A phenylalanine on a helix of the target, a nucleotide pyrophosphohydrolase from Collinsella, sits at the center of the patch this nanobody covers. All structures and outcomes here come from computer prediction, and real binding may differ.

Target sequence: MTRVKLTSVRTFPHVAPNKPQALKVLEEASETVEACKKWLLADGFQKCNAEQVPADWADAEFNDLMDEIADTIQASCNLAAALGVEDLTPYLARCEERNRHRGRYDE

Starting nanobody: QVQLVESGGGLAQAGGSLRLSCAASGRISSDPVMAWFRQPPGKEREFVAAGITGFGRTYYADSVKGRFTISRDNAKNTVYLQMNSLKPEDTAVYYCAALERLDTEDNTFTQYWGQGTQVTVSS

Backbone model:
Amino acid sequence: MTRVKLTSVRTFPHVAPNKPQALKVLEEASETVEACKKWLLADGFQKCNAEQVPADWADAEFNDLMDEIADTIQASCNLAAALGVEDLTPYLARCEERNRHRGRYDE
Amino acid sequence: QVQLVESGGGLAQAGGSLRLSCAASGRISSDPVMAWFRQPPGKEREFVAAGITGFGRTYYADSVKGRFTISRDNAKNTVYLQMNSLKPEDTAVYYCAALERLDTEDNTFTQYWGQGTQVTVSS
Repeated sequence: MTRVKLTSVRTFPHVAPNKPQALKVLEEASETVEACKKWLLADGFQKCNAEQVPADWADAEFNDLMDEIADTIQASCNLAAALGVEDLTPYLARCEERNRHRGRYDE
Repeated sequence: QVQLVESGGGLAQAGGSLRLSCAASGRISSDPVMAWFRQPPGKEREFVAAGITGFGRTYYADSVKGRFTISRDNAKNTVYLQMNSLKPEDTAVYYCAALERLDTEDNTFTQYWGQGTQVTVSS
């Protein structure tokens, strides 16, 4: 298992520490779930019909899923910026340490 | 058990149109992939069209793109293939297929096939 590379995320100029800003995170996460469901079906169709259906069949759904993942990251970073946080590094490090302690990286 | 029954095949002239129907009997899980395949005489079965997510997204083989349209009528549990600008090379047995996800945890899928309907396009 490797790392997913992430760089800095430019945030929107008009963010606010309020409920609508936090709800945007939920919205994008929900869209990620729907995109994942669509990708799983498209990928499954190609794999079940590999002799007739090209290997790149599900590329559109895959790209849509990556776009929704990026949108979820954007929304989370906008919320952090609305709360005055410009650097998530210490929070991501704490998250990684908690997961390591819970054994999530073992085996 | 799920049964898929195609209808609407027959004889058409080049440049003409036909509309195929695929009626599902029995219970398919919500929102499967619905597809049309065809088998031309003496050839391997080939993909024609598919719809995903209640047909919020559709796919077409290059050979039929712009001429064929897949659609559905949820009230009738029926999938259609509208075939316009027919060509002799569209002559084939057309099969309806449905693919559903059996288990999300191991990505197991079940695919159902209809019996086929003959489409013959003459000059």

Residues are numbered sequentially along each chain, not by an antibody scheme. That phenylalanine, target Phe45, is surrounded by binder Val33, Ala35, Phe37, Phe47, Ala50 and Leu99. Each variant alters the binder and is compared with the working design, the best so far.

## Positions 31 and 109

Asparagine comes in place of Asp31, which grazes target Leu41 from CDR1, and tryptophan in place of Phe109, which rests on target Leu41 and Gly44 from CDR3. What is the predicted binding verdict?

Indifferent: no real change. Asn31 still grazes Leu41, while Trp109 also reaches Leu40. There appears to be room for the larger ring, but neither substitution is kept.

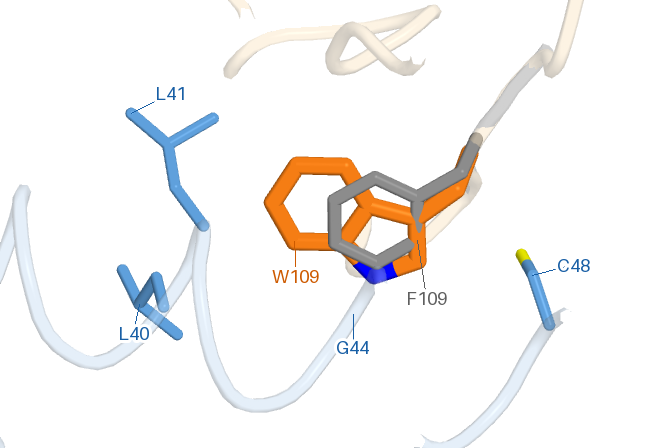
Tryptophan in place of Phe109 near target Leu40, Leu41, Gly44 and Cys48, with the old side chain gray, the new one orange and the target's residues blue. Each close-up shows one of several predicted models, with close polar atoms joined by dashes; the text follows the consensus of the predictions, so the two can differ.

## Positions 35, 53, 59 and 99

Leucine replaces Ala35 (against target Phe45), valine replaces Thr53 (against Lys38), tryptophan replaces Tyr59 (against Trp57 and Glu61), and proline replaces Leu99 (against Gly44, Phe45 and Cys48). What affinity change is expected?

A large decrease, with no reliable bound arrangement. Leucine may crowd Phe45, or proline distort CDR3, but the causes cannot be separated.

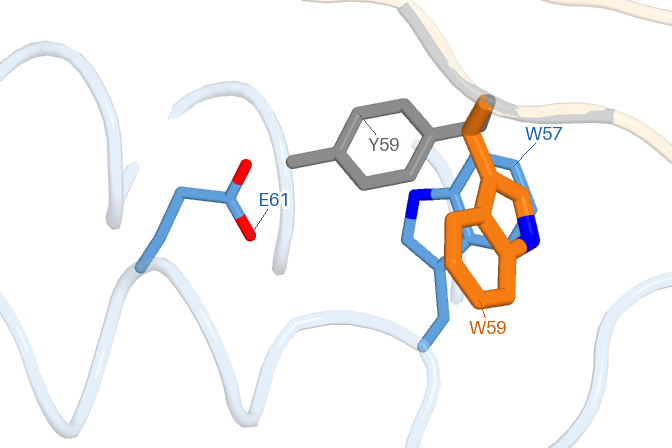
Tryptophan in place of Tyr59, laid onto the earlier design's pose, beside target Trp57 and Glu61.

## Positions 33, 53, 99 and 107

This variant has isoleucine in place of Val33, which contacts target Leu41 and Phase-neighboring Phe45, serine for Thr53 beside Lys38, aspartate for Leu99 beside Phe45, and glutamate for Asn107, which brushes Leu40. Is it a predicted upgrade or downgrade?

A steep downgrade: the binder cannot be placed with confidence. A charge against a nonpolar surface makes Asp99 a suspect, though only one of four.

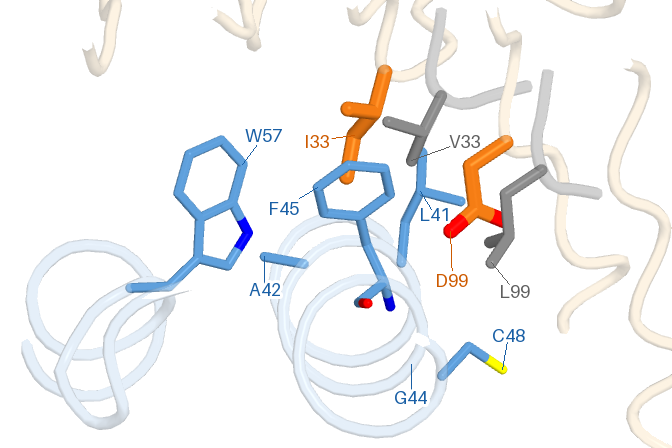
Isoleucine in place of Val33 and aspartate in place of Leu99, near target Leu41, Phe45 and Cys48.

## Positions 50 and 52

In CDR2, proline replaces Ala50, which touches target Phe45, and leucine replaces Ile52, which lies on Leu41 and Ala42. Is the variant modelled as affinity-enhancing, affinity-reducing or neutral?

Strongly affinity-reducing, without a dependable pose. Proline lacks a backbone amide hydrogen and may disrupt the strand beneath Phe45, although leucine could contribute.

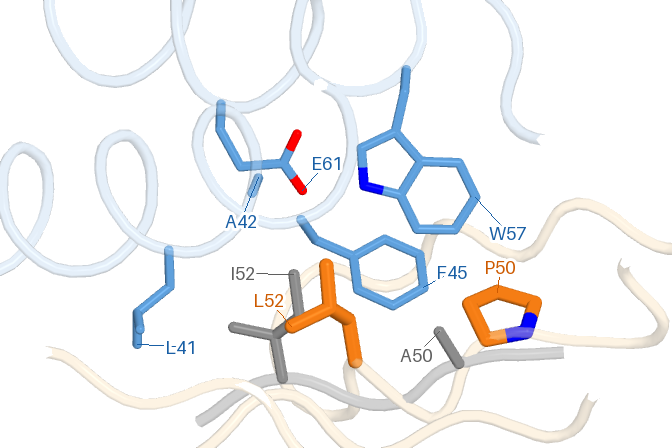
Leucine in place of Ile52 and proline in place of Ala50, near target Leu41, Ala42 and Phe45.

## Positions 99 and 107

Asparagine stands in place of Leu99, which covers target Gly44, Phe45 and Cys48, and aspartate in place of Asn107, at the fringe of Leu40. Is predicted binding preserved?

Yes, essentially, and the working design stays. Asn99 retains only Phe45, and Asp107 has no lasting contact. An uncharged residue of similar size seems able to substitute for leucine here.

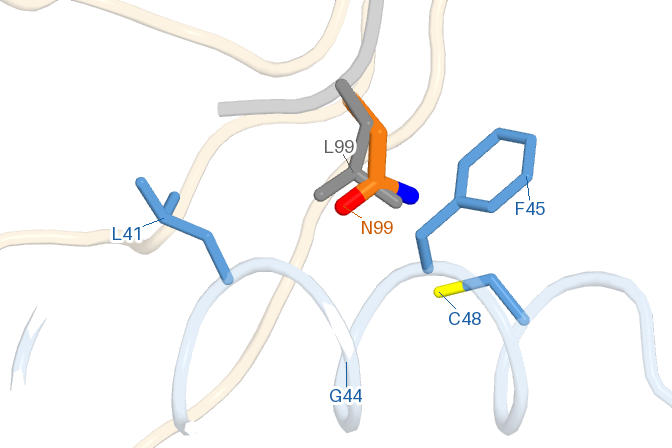
Asparagine in place of Leu99, with target Leu41, Gly44, Phe45 and Cys48.

## Position 52

With threonine in place of Ile52, whose partners are target Leu41 and Ala42, is an improvement predicted?

No, the two are roughly equal, and isoleucine stays. Thr52 gives up both partners and just reaches Glu61, while binder Arg57 settles against Ala60. Either this offsets the loss or isoleucine's packing matters little.

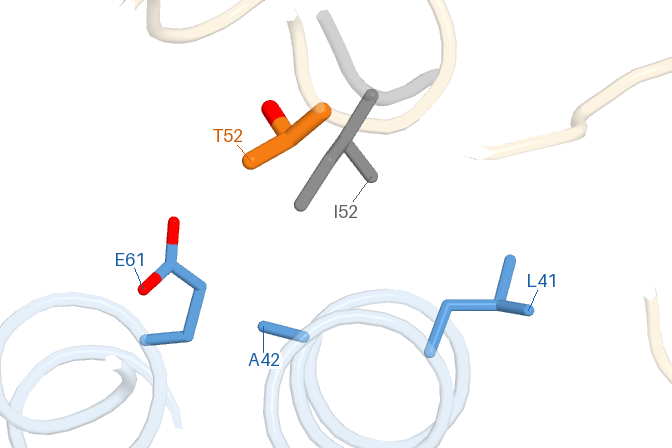
Threonine in place of Ile52, with target Leu41, Ala42 and Glu61.

## Position 59

Tyr59 in CDR2 packs against target Trp57 and Glu61 and hydrogen-bonds to the latter. What is the computed verdict on asparagine in its place?

No real change, so tyrosine remains. Asn59 touches only Trp57, suggesting that the hydrogen bond is dispensable, at least with a small polar replacement.

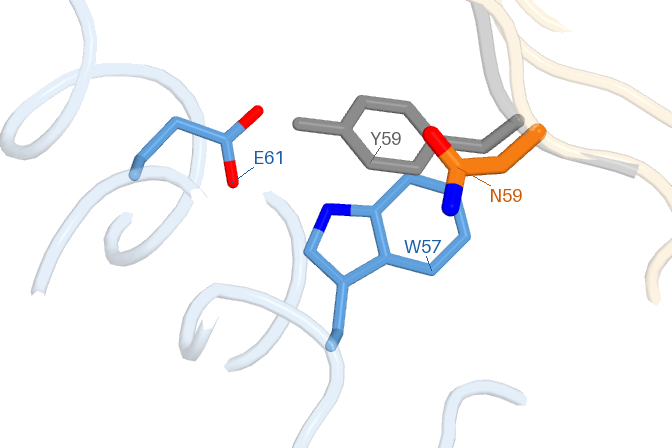
Asparagine in place of Tyr59, with target Trp57 and Glu61.

## Position 101

Arg101 in CDR3 leans on target Leu40. What affinity change is expected with leucine in its place?

An increase, and this becomes the working design. Leu101 touches the same Leu40, while binder Ile52 loses Leu41. Added contacts therefore cannot explain the gain; a nonpolar side chain probably suits Leu40 better than a charged one.

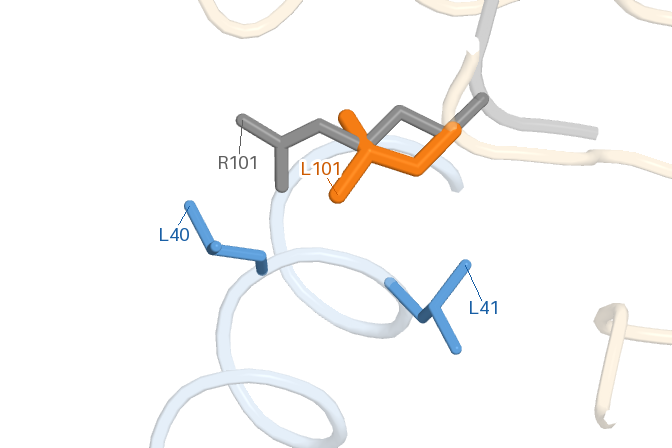
Leucine in place of Arg101, with target Leu40 and Leu41.

## Position 59 again

Phenylalanine in place of Tyr59 keeps the ring that meets target Trp57 and removes the hydroxyl that bonds to Glu61. Is this a predicted upgrade or downgrade?

A downgrade. Phe59 holds only Trp57. Since asparagine lost the same bond without penalty, the trouble may be a wholly nonpolar ring beside Glu61's charge.

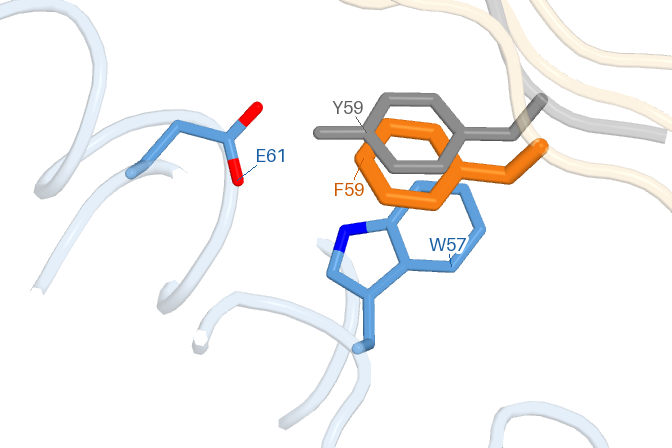
Phenylalanine in place of Tyr59, with target Trp57 and Glu61.

## Position 53

Thr53 in CDR2 rests against target Lys38. Is glycine in its place predicted to enhance affinity, reduce it or be neutral?

Neutral, and threonine is retained. Gly53 hardly reaches Lys38, and binder Arg57 stops packing against Glu61. The threonine side chain apparently contributes little.

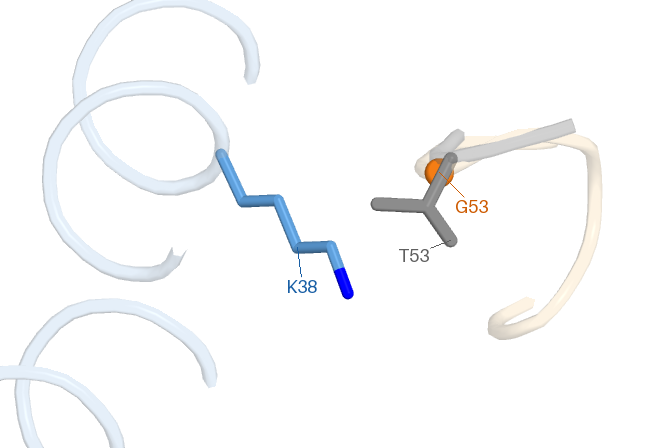
Glycine in place of Thr53, with target Lys38.

## Positions 99 and 100

Arginine replaces Leu99, over target Gly44, Phe45 and Cys48, and methionine replaces Glu100, which skims Leu41. Is modelled binding preserved?

No, it is greatly reduced, and no convincing complex forms. A long, charged side chain may fit poorly beside Phe45, but losing Glu100 could also matter.

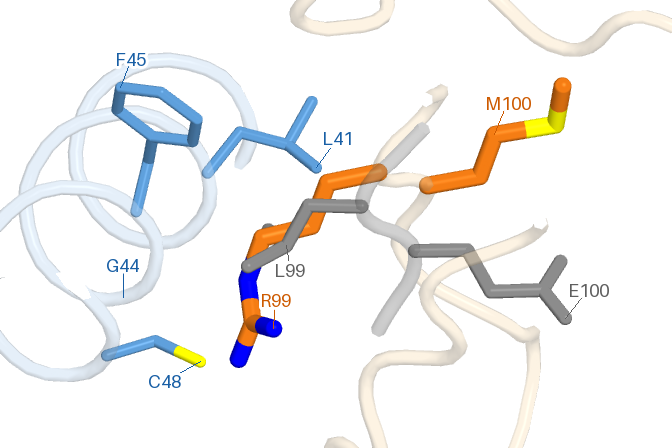
Arginine in place of Leu99 and methionine in place of Glu100, with target Leu41, Gly44, Phe45 and Cys48.

## Positions 53 and 99

Serine goes in place of Thr53, next to target Lys38, and aspartate in place of Leu99, next to Gly44, Phe45 and Cys48. Is an improvement predicted?

No, a long step backward, again with no trustworthy pose. Position 53 tolerated even glycine, so Asp99 is the likelier cause. Similarly shaped asparagine was accepted at 99, which points to the cost of burying a charge.

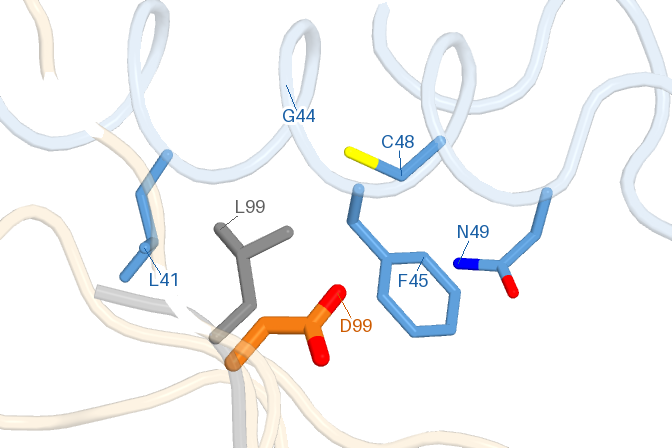
Aspartate in place of Leu99, with target Leu41, Gly44, Phe45, Cys48 and Asn49.

## Positions 59, 101, 107 and 109

Arginine replaces Tyr59 (on target Trp57 and Glu61), phenylalanine replaces Leu101 (on Leu40), isoleucine replaces Asn107 (grazing Leu40), and leucine replaces Phe109 (on Leu40, Leu41 and Gly44). What is the predicted verdict?

Favorable: stronger binding, and all four enter the working design. Arg59 keeps Trp57 and forms a salt bridge with Glu61, while Phe101 spreads across Lys37, Leu40 and Leu41. Ile107 has no stable partner, and Leu109 touches only lightly. Nearby, binder Thr53 gains Glu61 and Leu99 trades Gly44 for Leu41. The charge pair and broader packing are plausible reasons, though this variant cannot divide the credit.

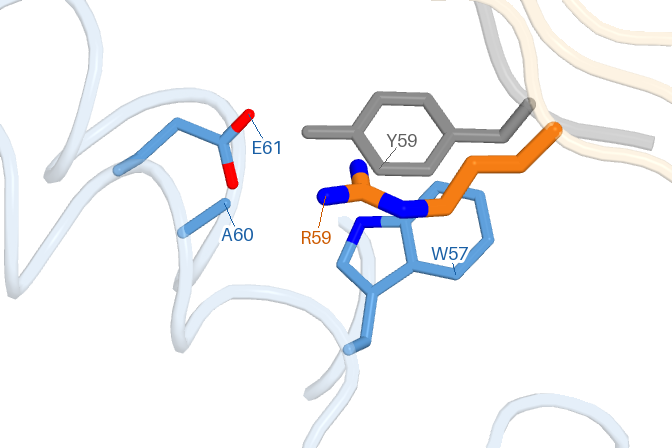
Arginine in place of Tyr59, with target Trp57, Ala60 and Glu61.

## Tyrosine at 59

Arg59 lies on target Trp57 and pairs with Glu61. What affinity change is expected with tyrosine back in its place?

A decrease, so arginine stays. Tyr59 keeps Trp57 but offers Glu61 only a hydrogen bond; binder Thr53 loses Glu61 as Ile52 gains Ala42. This isolates arginine's benefit, most likely its positive charge beside the acid.

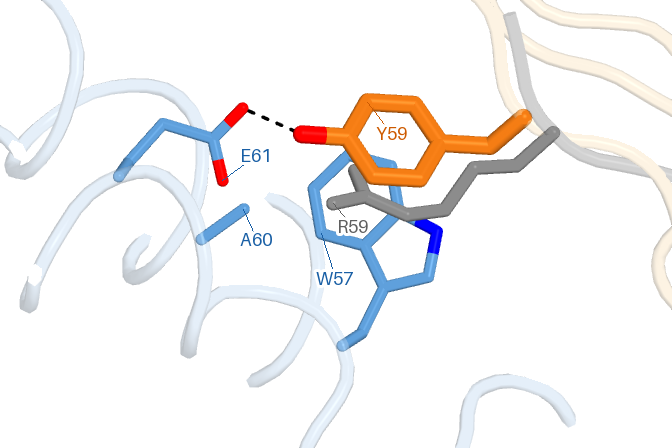
Tyrosine in place of Arg59, with target Trp57, Ala60 and Glu61.

## Positions 33 and 100

Asparagine takes the place of Val33, against target Leu41 and Phe45, and arginine that of Glu100, at the edge of Leu41. Is this a predicted upgrade or downgrade?

A severe downgrade. Asn33 loses Phe45, and Arg100 finds no steady partner. Binder Thr53, Leu99 and Phe101 also shed contacts, though Leu109 gains Gly44. A polar group in the hydrophobic center may be responsible, as may the charge reversal at 100.

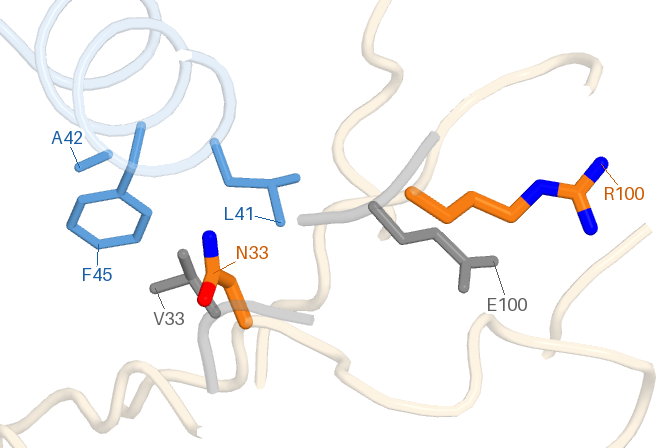
Asparagine in place of Val33 and arginine in place of Glu100, with target Leu41, Ala42 and Phe45.

## Positions 32 and 106

Asparagine replaces Pro32 in CDR1, which has no regular target contact, and tyrosine replaces Asp106 in CDR3, which forms a salt bridge with target Lys37. Is the variant modelled as affinity-enhancing, affinity-reducing or neutral?

Affinity-enhancing, and both substitutions are kept. Tyr106 packs against Lys37 and Leu40, Asn32 brushes Leu41, and binder Asp31 takes over the salt bridge. Ile52 regains Leu41 and Ala42, while Thr53 loses Lys38 and Glu61, and Leu99 loses Leu41. Removing proline may let CDR1 reach Lys37 as tyrosine adds nonpolar cover, but neither was tried alone.

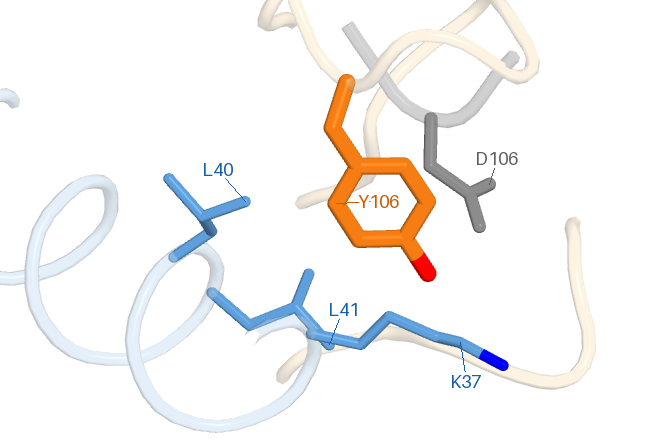
Tyrosine in place of Asp106, with target Lys37, Leu40 and Leu41.

## What the target wants

The best design carries Asn32, Arg59, Phe101, Tyr106, Ile107 and Leu109. Its interface is confidently modelled, and it is predicted to bind far better than the start.

Final nanobody: QVQLVESGGGLAQAGGSLRLSCAASGRISSDNVMAWFRQPPGKEREFVAAGITGFGRTRYADSVKGRFTISRDNAKNTVYLQMNSLKPEDTAVYYCAALEFLDTEYITLTQYWGQGTQVTVSS

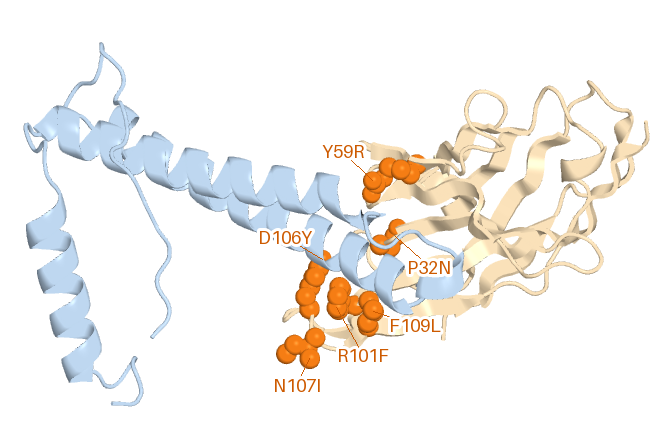
The whole final complex, with the target pale blue, the binder pale orange and side chains that differ from the start as orange spheres.

The predictions favor an uncharged, largely nonpolar cradle for target Phe45: small binder residues at 33, 35 and 50, framework phenylalanines at 37 and 47, and leucine at 99, where asparagine also passes. Target Leu40 and Leu41 suit hydrophobic partners, shown most directly at binder 101 and supported by Tyr106.

Around this center, the predictions favor complementary charges: binder Arg59 against target Glu61, Arg57 against Glu61 and Asp64, and Asp31 against Lys37. Binder Gln111 retains a hydrogen bond to target Asn49, while positions 52, 53, 107 and 109 appear more forgiving.

The predictions disfavor phenylalanine at 59 and, on evidence from combined substitutions, charge at 99, proline at 50 or 99, bulk at 35, and replacing Val33 or Glu100.